The target was mouse prostate and testis expressed protein 3. Its site was a face of beta strands and their adjoining loops, where hydrophobic and aromatic side chains lay among several arginines.

The target's sequence was: LKCVTCHLRTQSDHCRRGFGVCLAQKHEICMSLRIYFSGSLQLSYMVCQRFCKNLTYIFNNRTYTHKCCNSDFCNFRL

We began with this minibinder of 88 residues: MDQELLETAEGLVPLTRFLVDYRLANPDASDNIVHASRVSGKVLKDILIVLAEGNVDLGDKPVNDMTVEEQAELKEKMEVAYERIKAQ

Predicted complex (target, then binder):
Amino acid sequence: LKCVTCHLRTQSDHCRRGFGVCLAQKHEICMSLRIYFSGSLQLSYMVCQRFCKNLTYIFNNRTYTHKCCNSDFCNFRL
Amino acid sequence: MDQELLETAEGLVPLTRFLVDYRLANPDASDNIVHASRVSGKVLKDILIVLAEGNVDLGDKPVNDMTVEEQAELKEKMEVAYERIKAQ
Repeated sequence: LKCVTCHLRTQSDHCRRGFGVCLAQKHEICMSLRIYFSGSLQLSYMVCQRFCKNLTYIFNNRTYTHKCCNSDFCNFRL
Repeated sequence: MDQELLETAEGLVPLTRFLVDYRLANPDASDNIVHASRVSGKVLKDILIVLAEGNVDLGDKPVNDMTVEEQAELKEKMEVAYERIKAQ
């Protein structure tokens, strides 16, 4: 399983750090995190993540959306 | 100073603190809480490395391999780094 890595992508830009591909290790699948503030995307983060969970929560007026998927490069579009 | 990343860190610092402190107090924390704490720590670490322009030592151990006690130590270092960056 191959996943996209991007450690820092803001709304208006390409991946600023860590753009590449990871090979999923034991118990890893593809993950994306999106952080929203006031309805606007603040950050996208993409990695291979161990024991990934689909999860959305609000903390101090920011929304954190974690999505997991298990096909090659599936997290690029999340 | 990168304002987009600084604003993102502003949210992640208290979130990471909350999640790690919750796990220290609650050994039975759900898989969702464990996952959220690991990811928030990883993202905050990456942001602080960029904001500090490499003038920070947060260690090389992957967050997914850390015990909650190790994550608590990392969290404390990240809080110090964040306050230093803000104060420049």

Every structure and outcome here was computed, so these are plausible predictions that no experiment has checked.

The binder met the site mainly through two helices. The first reached the target's Leu43, Tyr57 and Phe59, and the second its Met31, Tyr45 and His66. Each candidate was made from the best design so far, which I will call the parent.

In the presence of Leu15Ile/Asp31Tyr/Ala36Phe, predicted binding appeared greatly diminished. In the parent, Leu15 and Ala36 had rested on the target's aromatic patch around Tyr57, and Asp31 had paired with target Lys53. The candidate could not be placed reliably, so no single substitution could be blamed.

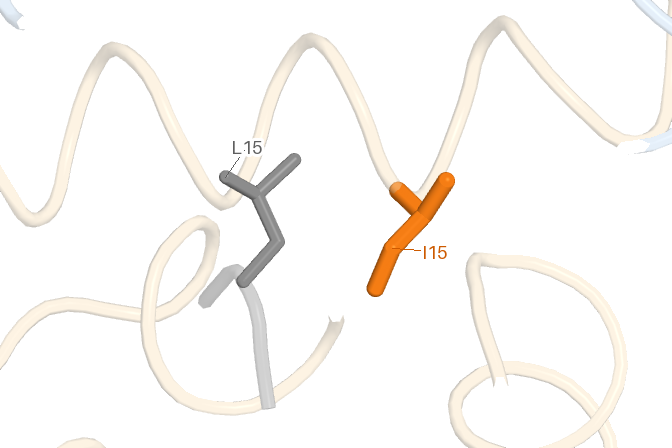
Leu15Ile, with the parent overlaid on the new pose; close-ups show old side chains in gray, new ones in orange and any target residues in blue. These views use one predicted model apiece and draw its polar contacts as dashes; the discussion ignores those that don't recur across predictions.

All told, the Glu7Lys/Thr8Val/His35Phe variant was predicted to bind slightly more strongly, and it became the parent. On the second helix, Phe35 gave up histidine's hydrogen bonds but added contact with the target's Met31, Gln49 and Leu55. On the first, Val8 reached target Gln42, and Lys7 target Phe37. Broader packing may have helped, though the credit could not be divided.

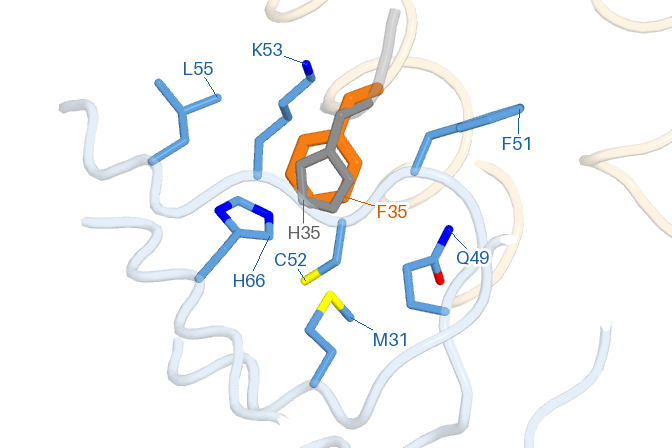
His35Phe among target Met31, Gln49, Leu55 and His66.

Due to Lys7Tyr/Leu12Trp/Lys42Met, the modelled interaction was severely undermined. Leu12 had lain against target Ile35, and Lys42 had hydrogen-bonded to target Gln49. Two bulky rings might have crowded the first helix, but without a dependable pose that remained a guess.

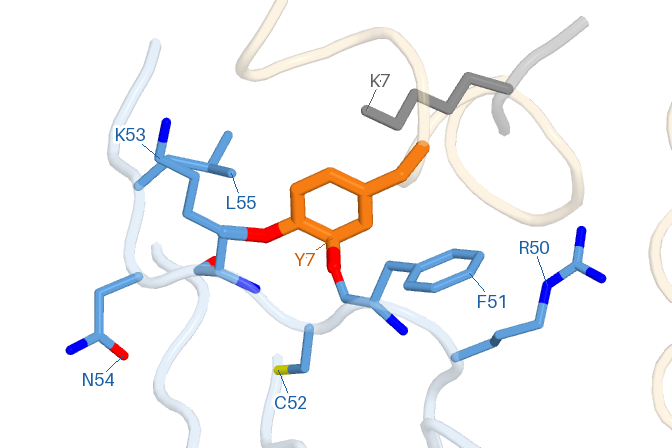
Lys7Tyr, with the parent overlaid on the new pose, near target Arg50 through Leu55.

With Asp46Glu, the binder was expected to bind more tightly, and this candidate became the parent. This second-helix residue kept its hydrogen bond to target Tyr45, lost a salt bridge to target Arg17 and gained a hydrogen bond to target His7. The extra methylene probably let the same charge reach a better partner.

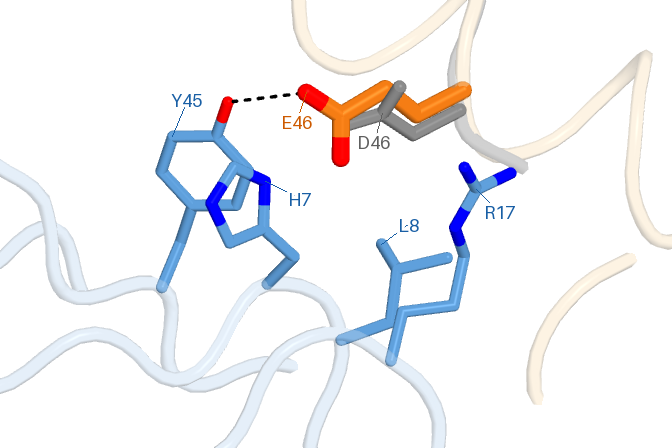
Asp46Glu beside target His7, Arg17 and Tyr45.

Next, Phe35Met/Asn64Leu was examined. Predicted binding was essentially unaffected, and the parent stayed. Met35 touched only the target's Phe51 and Lys53, while Leu64, in a binder loop, settled against target Arg50, so a loss and a gain may have cancelled.

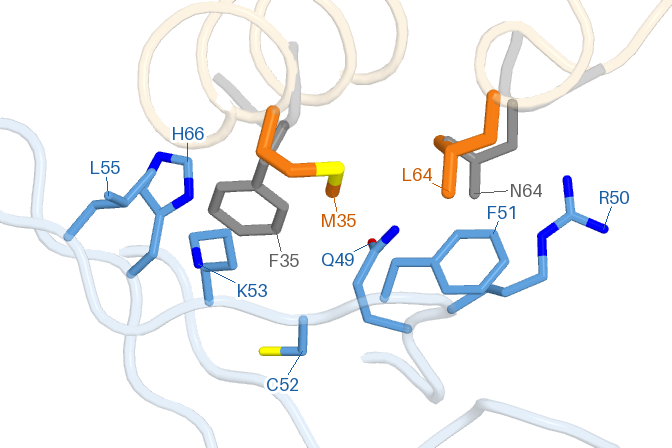
Phe35Met/Asn64Leu with target Arg50, Phe51 and Lys53.

In the presence of Val8Ile/Phe35Ser, computed binding appeared unchanged. Ile8 met the same target residues as valine, whereas little Ser35 retained only target Lys53. The contacts did not explain why losing the ring was tolerated.

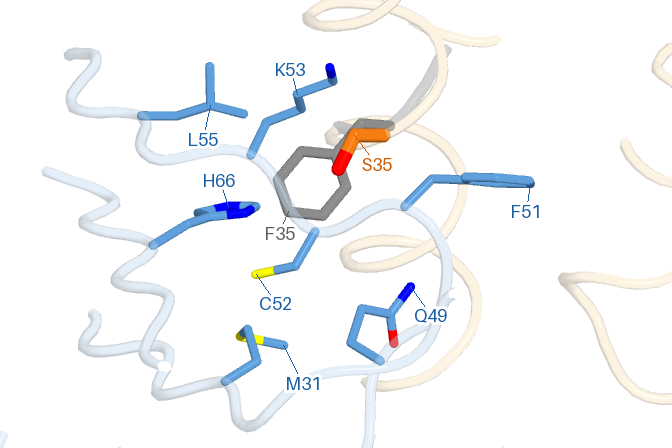
Phe35Ser near target Met31, Lys53 and His66.

All told, the Lys7Leu variant was predicted to bind no differently. Binder position 7 hydrogen-bonded to target Arg62 through its backbone, which leucine could do as readily as lysine.

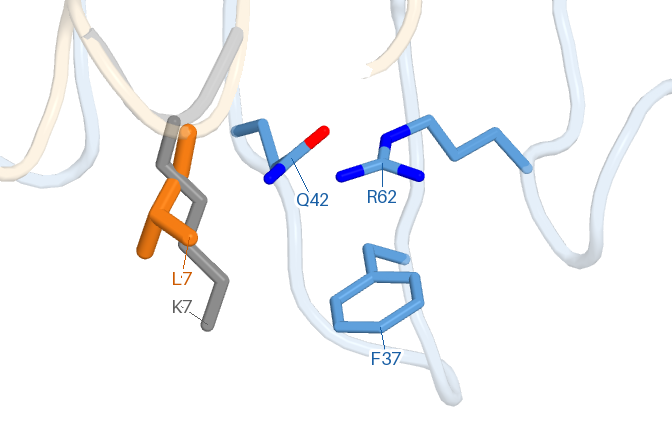
Lys7Leu beside target Phe37, Gln42 and Arg62.

After Leu15Met/Phe35Tyr, the modelled interaction was undisturbed. Met15 covered the target's Tyr57, Phe59 and Tyr64 as leucine had. Tyr35 preserved most of the ring's packing and added a hydrogen bond to target His66, with no evident net benefit.

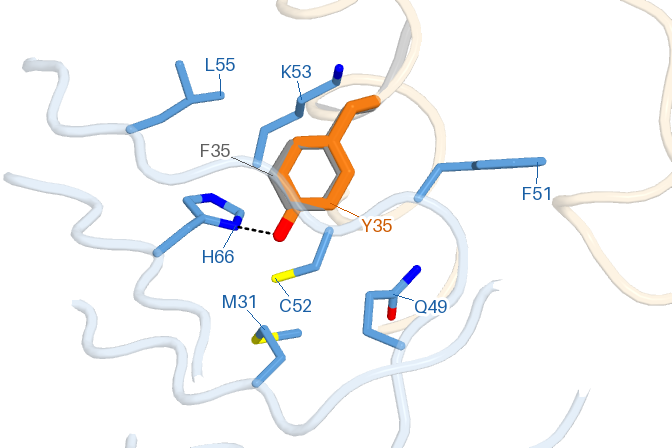
Phe35Tyr among target Phe51, Lys53 and His66.

With Asp2Glu, the binder was expected to bind less tightly. Near the binder's amino terminus, Asp2 had formed a salt bridge with target Arg16, but Glu2 found no lasting partner. The charge was identical, so geometry presumably mattered.

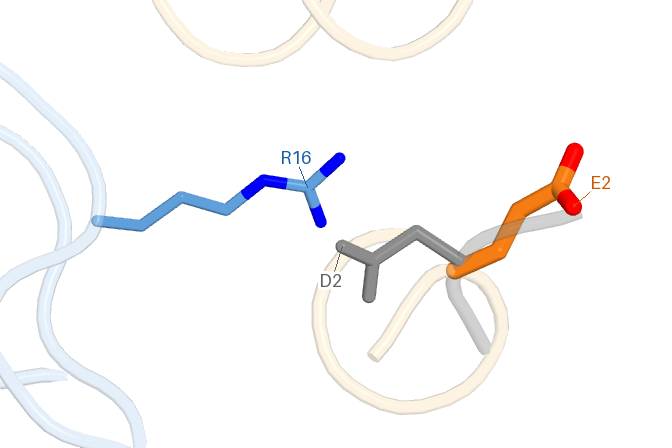
Asp2Glu and target Arg16.

Then came Asp2Thr/Leu5Asp/Phe18Val. Predicted binding was sharply diminished, and the binder shifted on the site. Thr2 lost the bridge to target Arg16, and Asp5 lost leucine's hydrophobic contact with target Leu8, although Val18 still met target Phe59. Loosening the binder's amino-terminal end was one plausible cause.

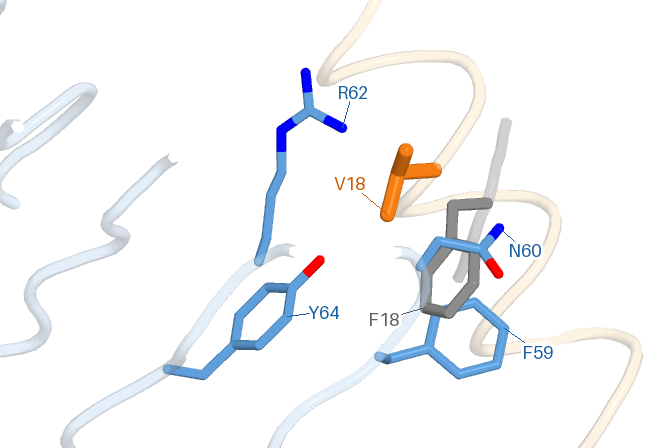
Phe18Val, with the parent overlaid on the new pose, near target Phe59, Asn60 and Arg62.

In the presence of Lys7Asp/Val8Ile/Phe35His, computed binding appeared unaffected. Binder positions 7 and 8 kept their partners. His35 covered less of the target than phenylalanine, but hydrogen-bonded to target His66 and the backbone of target Lys53, perhaps an even trade.

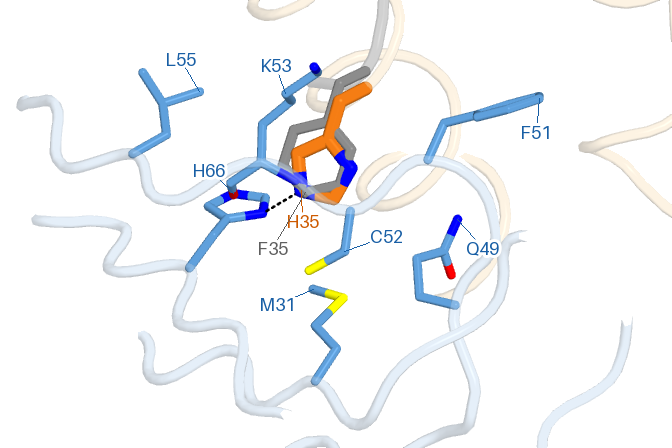
Phe35His with target Met31, Lys53 and His66.

All told, the Gly11Asp/Phe35Glu variant was predicted to bind more weakly. On the first helix, Asp11 gained a salt bridge to target Arg62 but lost glycine's backbone hydrogen bond to target Tyr64. Glu35 bonded to target Gln49 but left the target's Met31, Cys52 and His66. The new bonds may not have repaid the cost of drawing charges out of water.

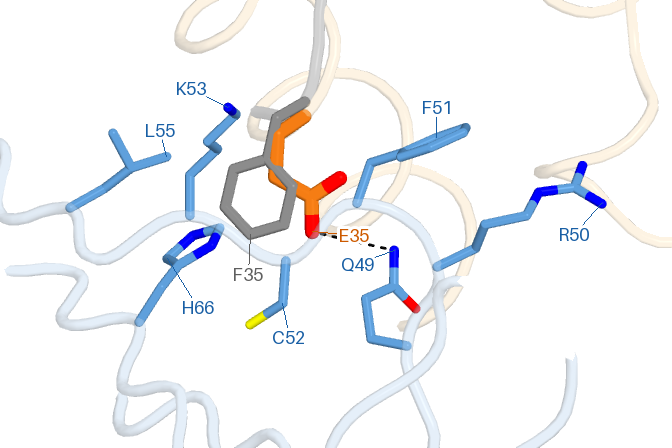
Phe35Glu beside target Gln49, Lys53 and Leu55.

Following Lys7Glu/Phe35His, the modelled interaction was undisturbed. Glu7 kept the backbone bond to target Arg62, and His35 recovered its hydrogen bonds. Both were starting residues, which hinted that Val8 had contributed to the earlier slight gain, though it was never introduced alone.

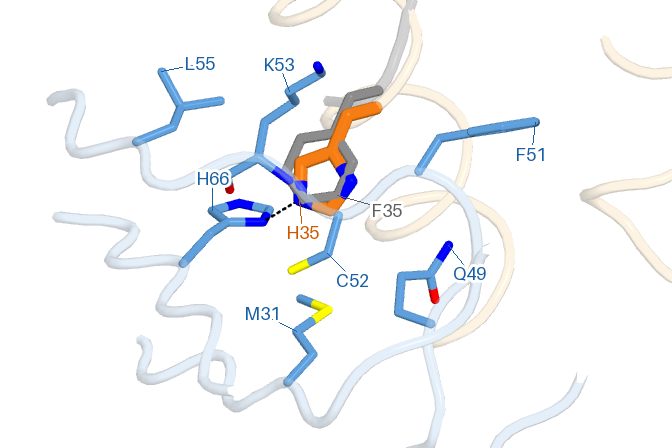
Phe35His among target Cys52, Lys53 and His66.

With Phe18Lys, the binder was expected to bind about as tightly. Both side chains leaned from the first helix onto target Phe59, so lysine's long hydrocarbon stem apparently stood in for the ring.

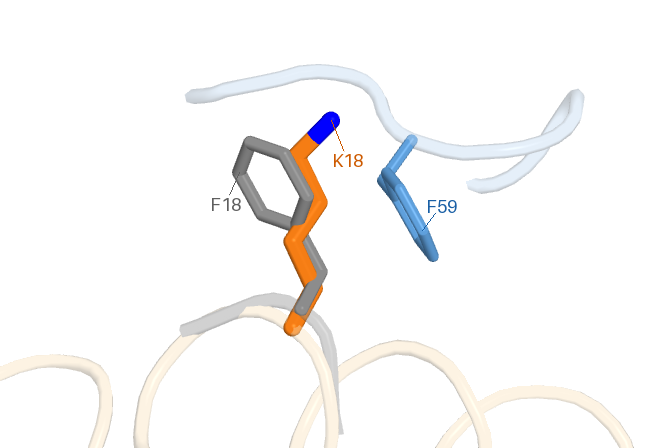
Phe18Lys against target Phe59.

Here Phe35Gln was examined alone. Predicted binding was diminished by it. Glutamine hydrogen-bonded to the backbone of target Arg50 and Phe51, but surrendered the ring's broad packing. That loss probably contributed, although serine's tolerance alongside Val8Ile suggested that packing was not the whole story.

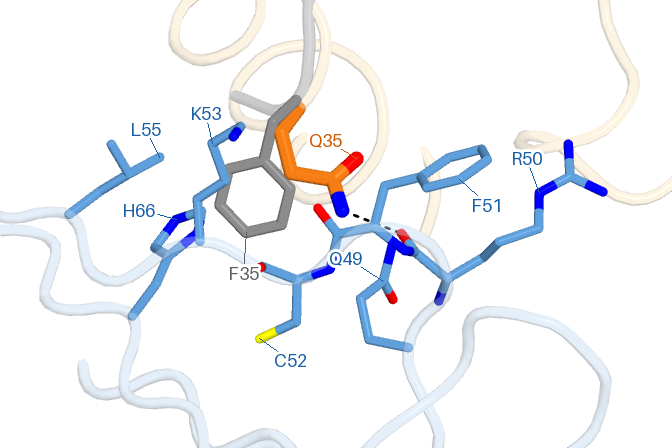
Phe35Gln near target Arg50, Phe51 and His66.

In the presence of Lys42Gln/Ile47Ala, computed binding appeared slightly enhanced, making this candidate the parent. Both second-helix positions withdrew, Gln42 merely grazing target Tyr45 and Ala47 target Leu8. Meanwhile binder Glu46 reached target Leu8, and binder Asn64 took over hydrogen bonding to target Gln49 from Lys42. Any benefit may therefore have been indirect.

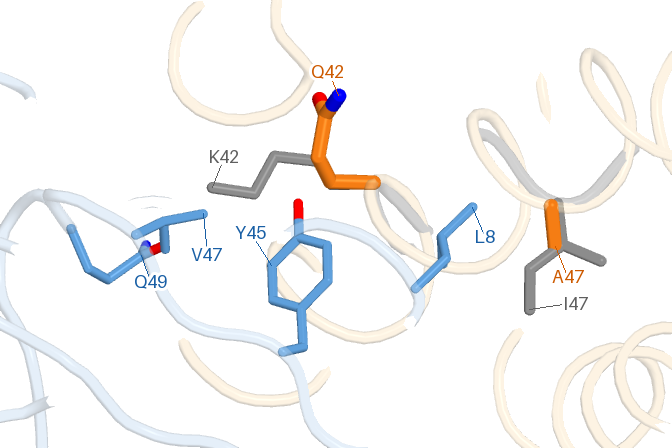
Lys42Gln/Ile47Ala with target Leu8, Tyr45 and Gln49.

Due to Lys7Glu/Glu46Asp, the modelled interaction was undermined. Glu7 held its backbone bond, whereas the shorter Asp46 lost the target's His7 and Arg17. The earlier single substitution pointed to position 46 as the likelier cause, although binder Glu10 also lost its bridge to target Arg62.

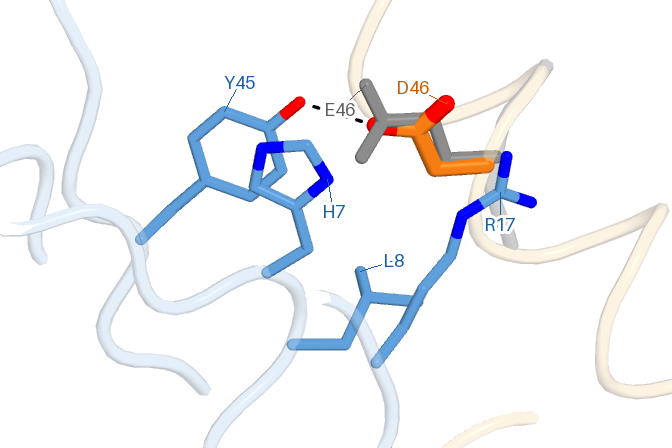
Glu46Asp beside target His7, Arg17 and Tyr45.

With Lys7Glu/Phe35Gln/Pro62Arg, the binder was expected to bind about as tightly. Gln35 again exchanged much of the packing for hydrogen bonds. The binder's new loop arginine, where proline had made no lasting contact, paired with target Glu28 but approached the like-charged target Arg50. That new bridge may have offset the glutamine.

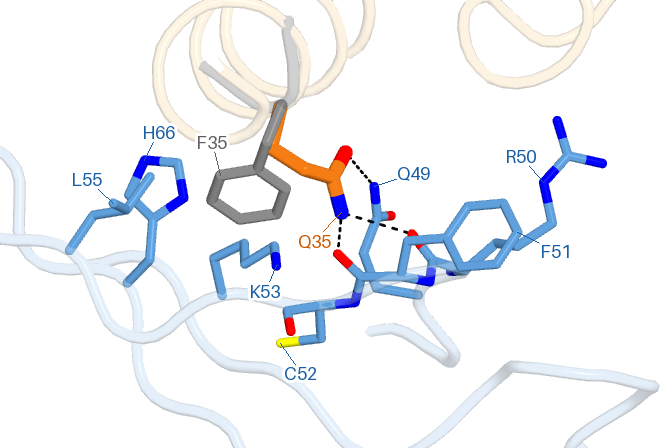
Phe35Gln among target Gln49, Phe51 and Lys53.

Then Phe35Asn was examined. Predicted binding was diminished, and the parent stayed. Asn35 bonded to the backbone of target Phe51 and touched target Lys53, but lost the ring's other partners, much as glutamine had.

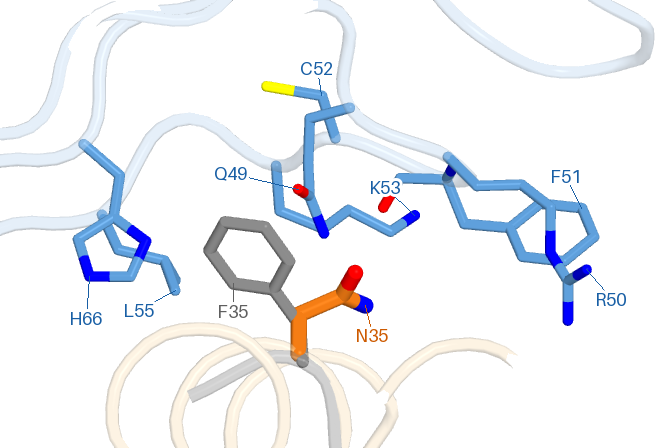
Phe35Asn near target Phe51, Lys53 and Leu55.

The best design of the series carried Glu7Lys/Thr8Val/His35Phe/Lys42Gln/Asp46Glu/Ile47Ala. It was predicted to bind far better than the starting design, with a confidently modelled interface.

Its sequence was: MDQELLKVAEGLVPLTRFLVDYRLANPDASDNIVFASRVSGQVLKEALIVLAEGNVDLGDKPVNDMTVEEQAELKEKMEVAYERIKAQ

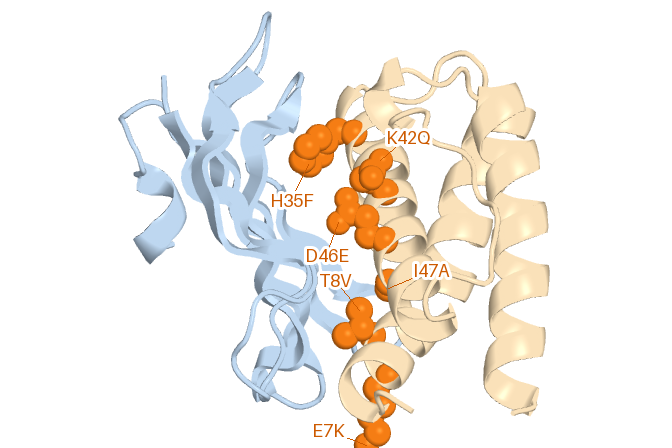
The final complex, with the target pale blue, the binder pale orange and side chains that differ from the start as orange spheres.

So what did this target want from a binder? The predictions favored acidic side chains of particular lengths: aspartate at binder position 2 for target Arg16, and glutamate at 46 for target His7 and Tyr45. Between them lay hydrophobic contacts, with binder Leu5 on target Leu8, valine or isoleucine at 8 on target Leu43, and leucine or methionine at 15 on the target's aromatic patch. At binder position 35, phenylalanine spread across the target's Met31, Leu55 and His66, while tyrosine, histidine, methionine and even serine held level in combinations.

Binder position 7 worked through its backbone and accepted varied side chains, 18 accepted lysine, and 42 and 47 could be trimmed together. The predictions argued against swapping the acids at 2 or 46, against a lone change to glutamine or asparagine at 35, and against acids at 11 and 35 together. They were least favorable to combinations that introduced two large rings at once or stripped away the binder's amino-terminal contacts.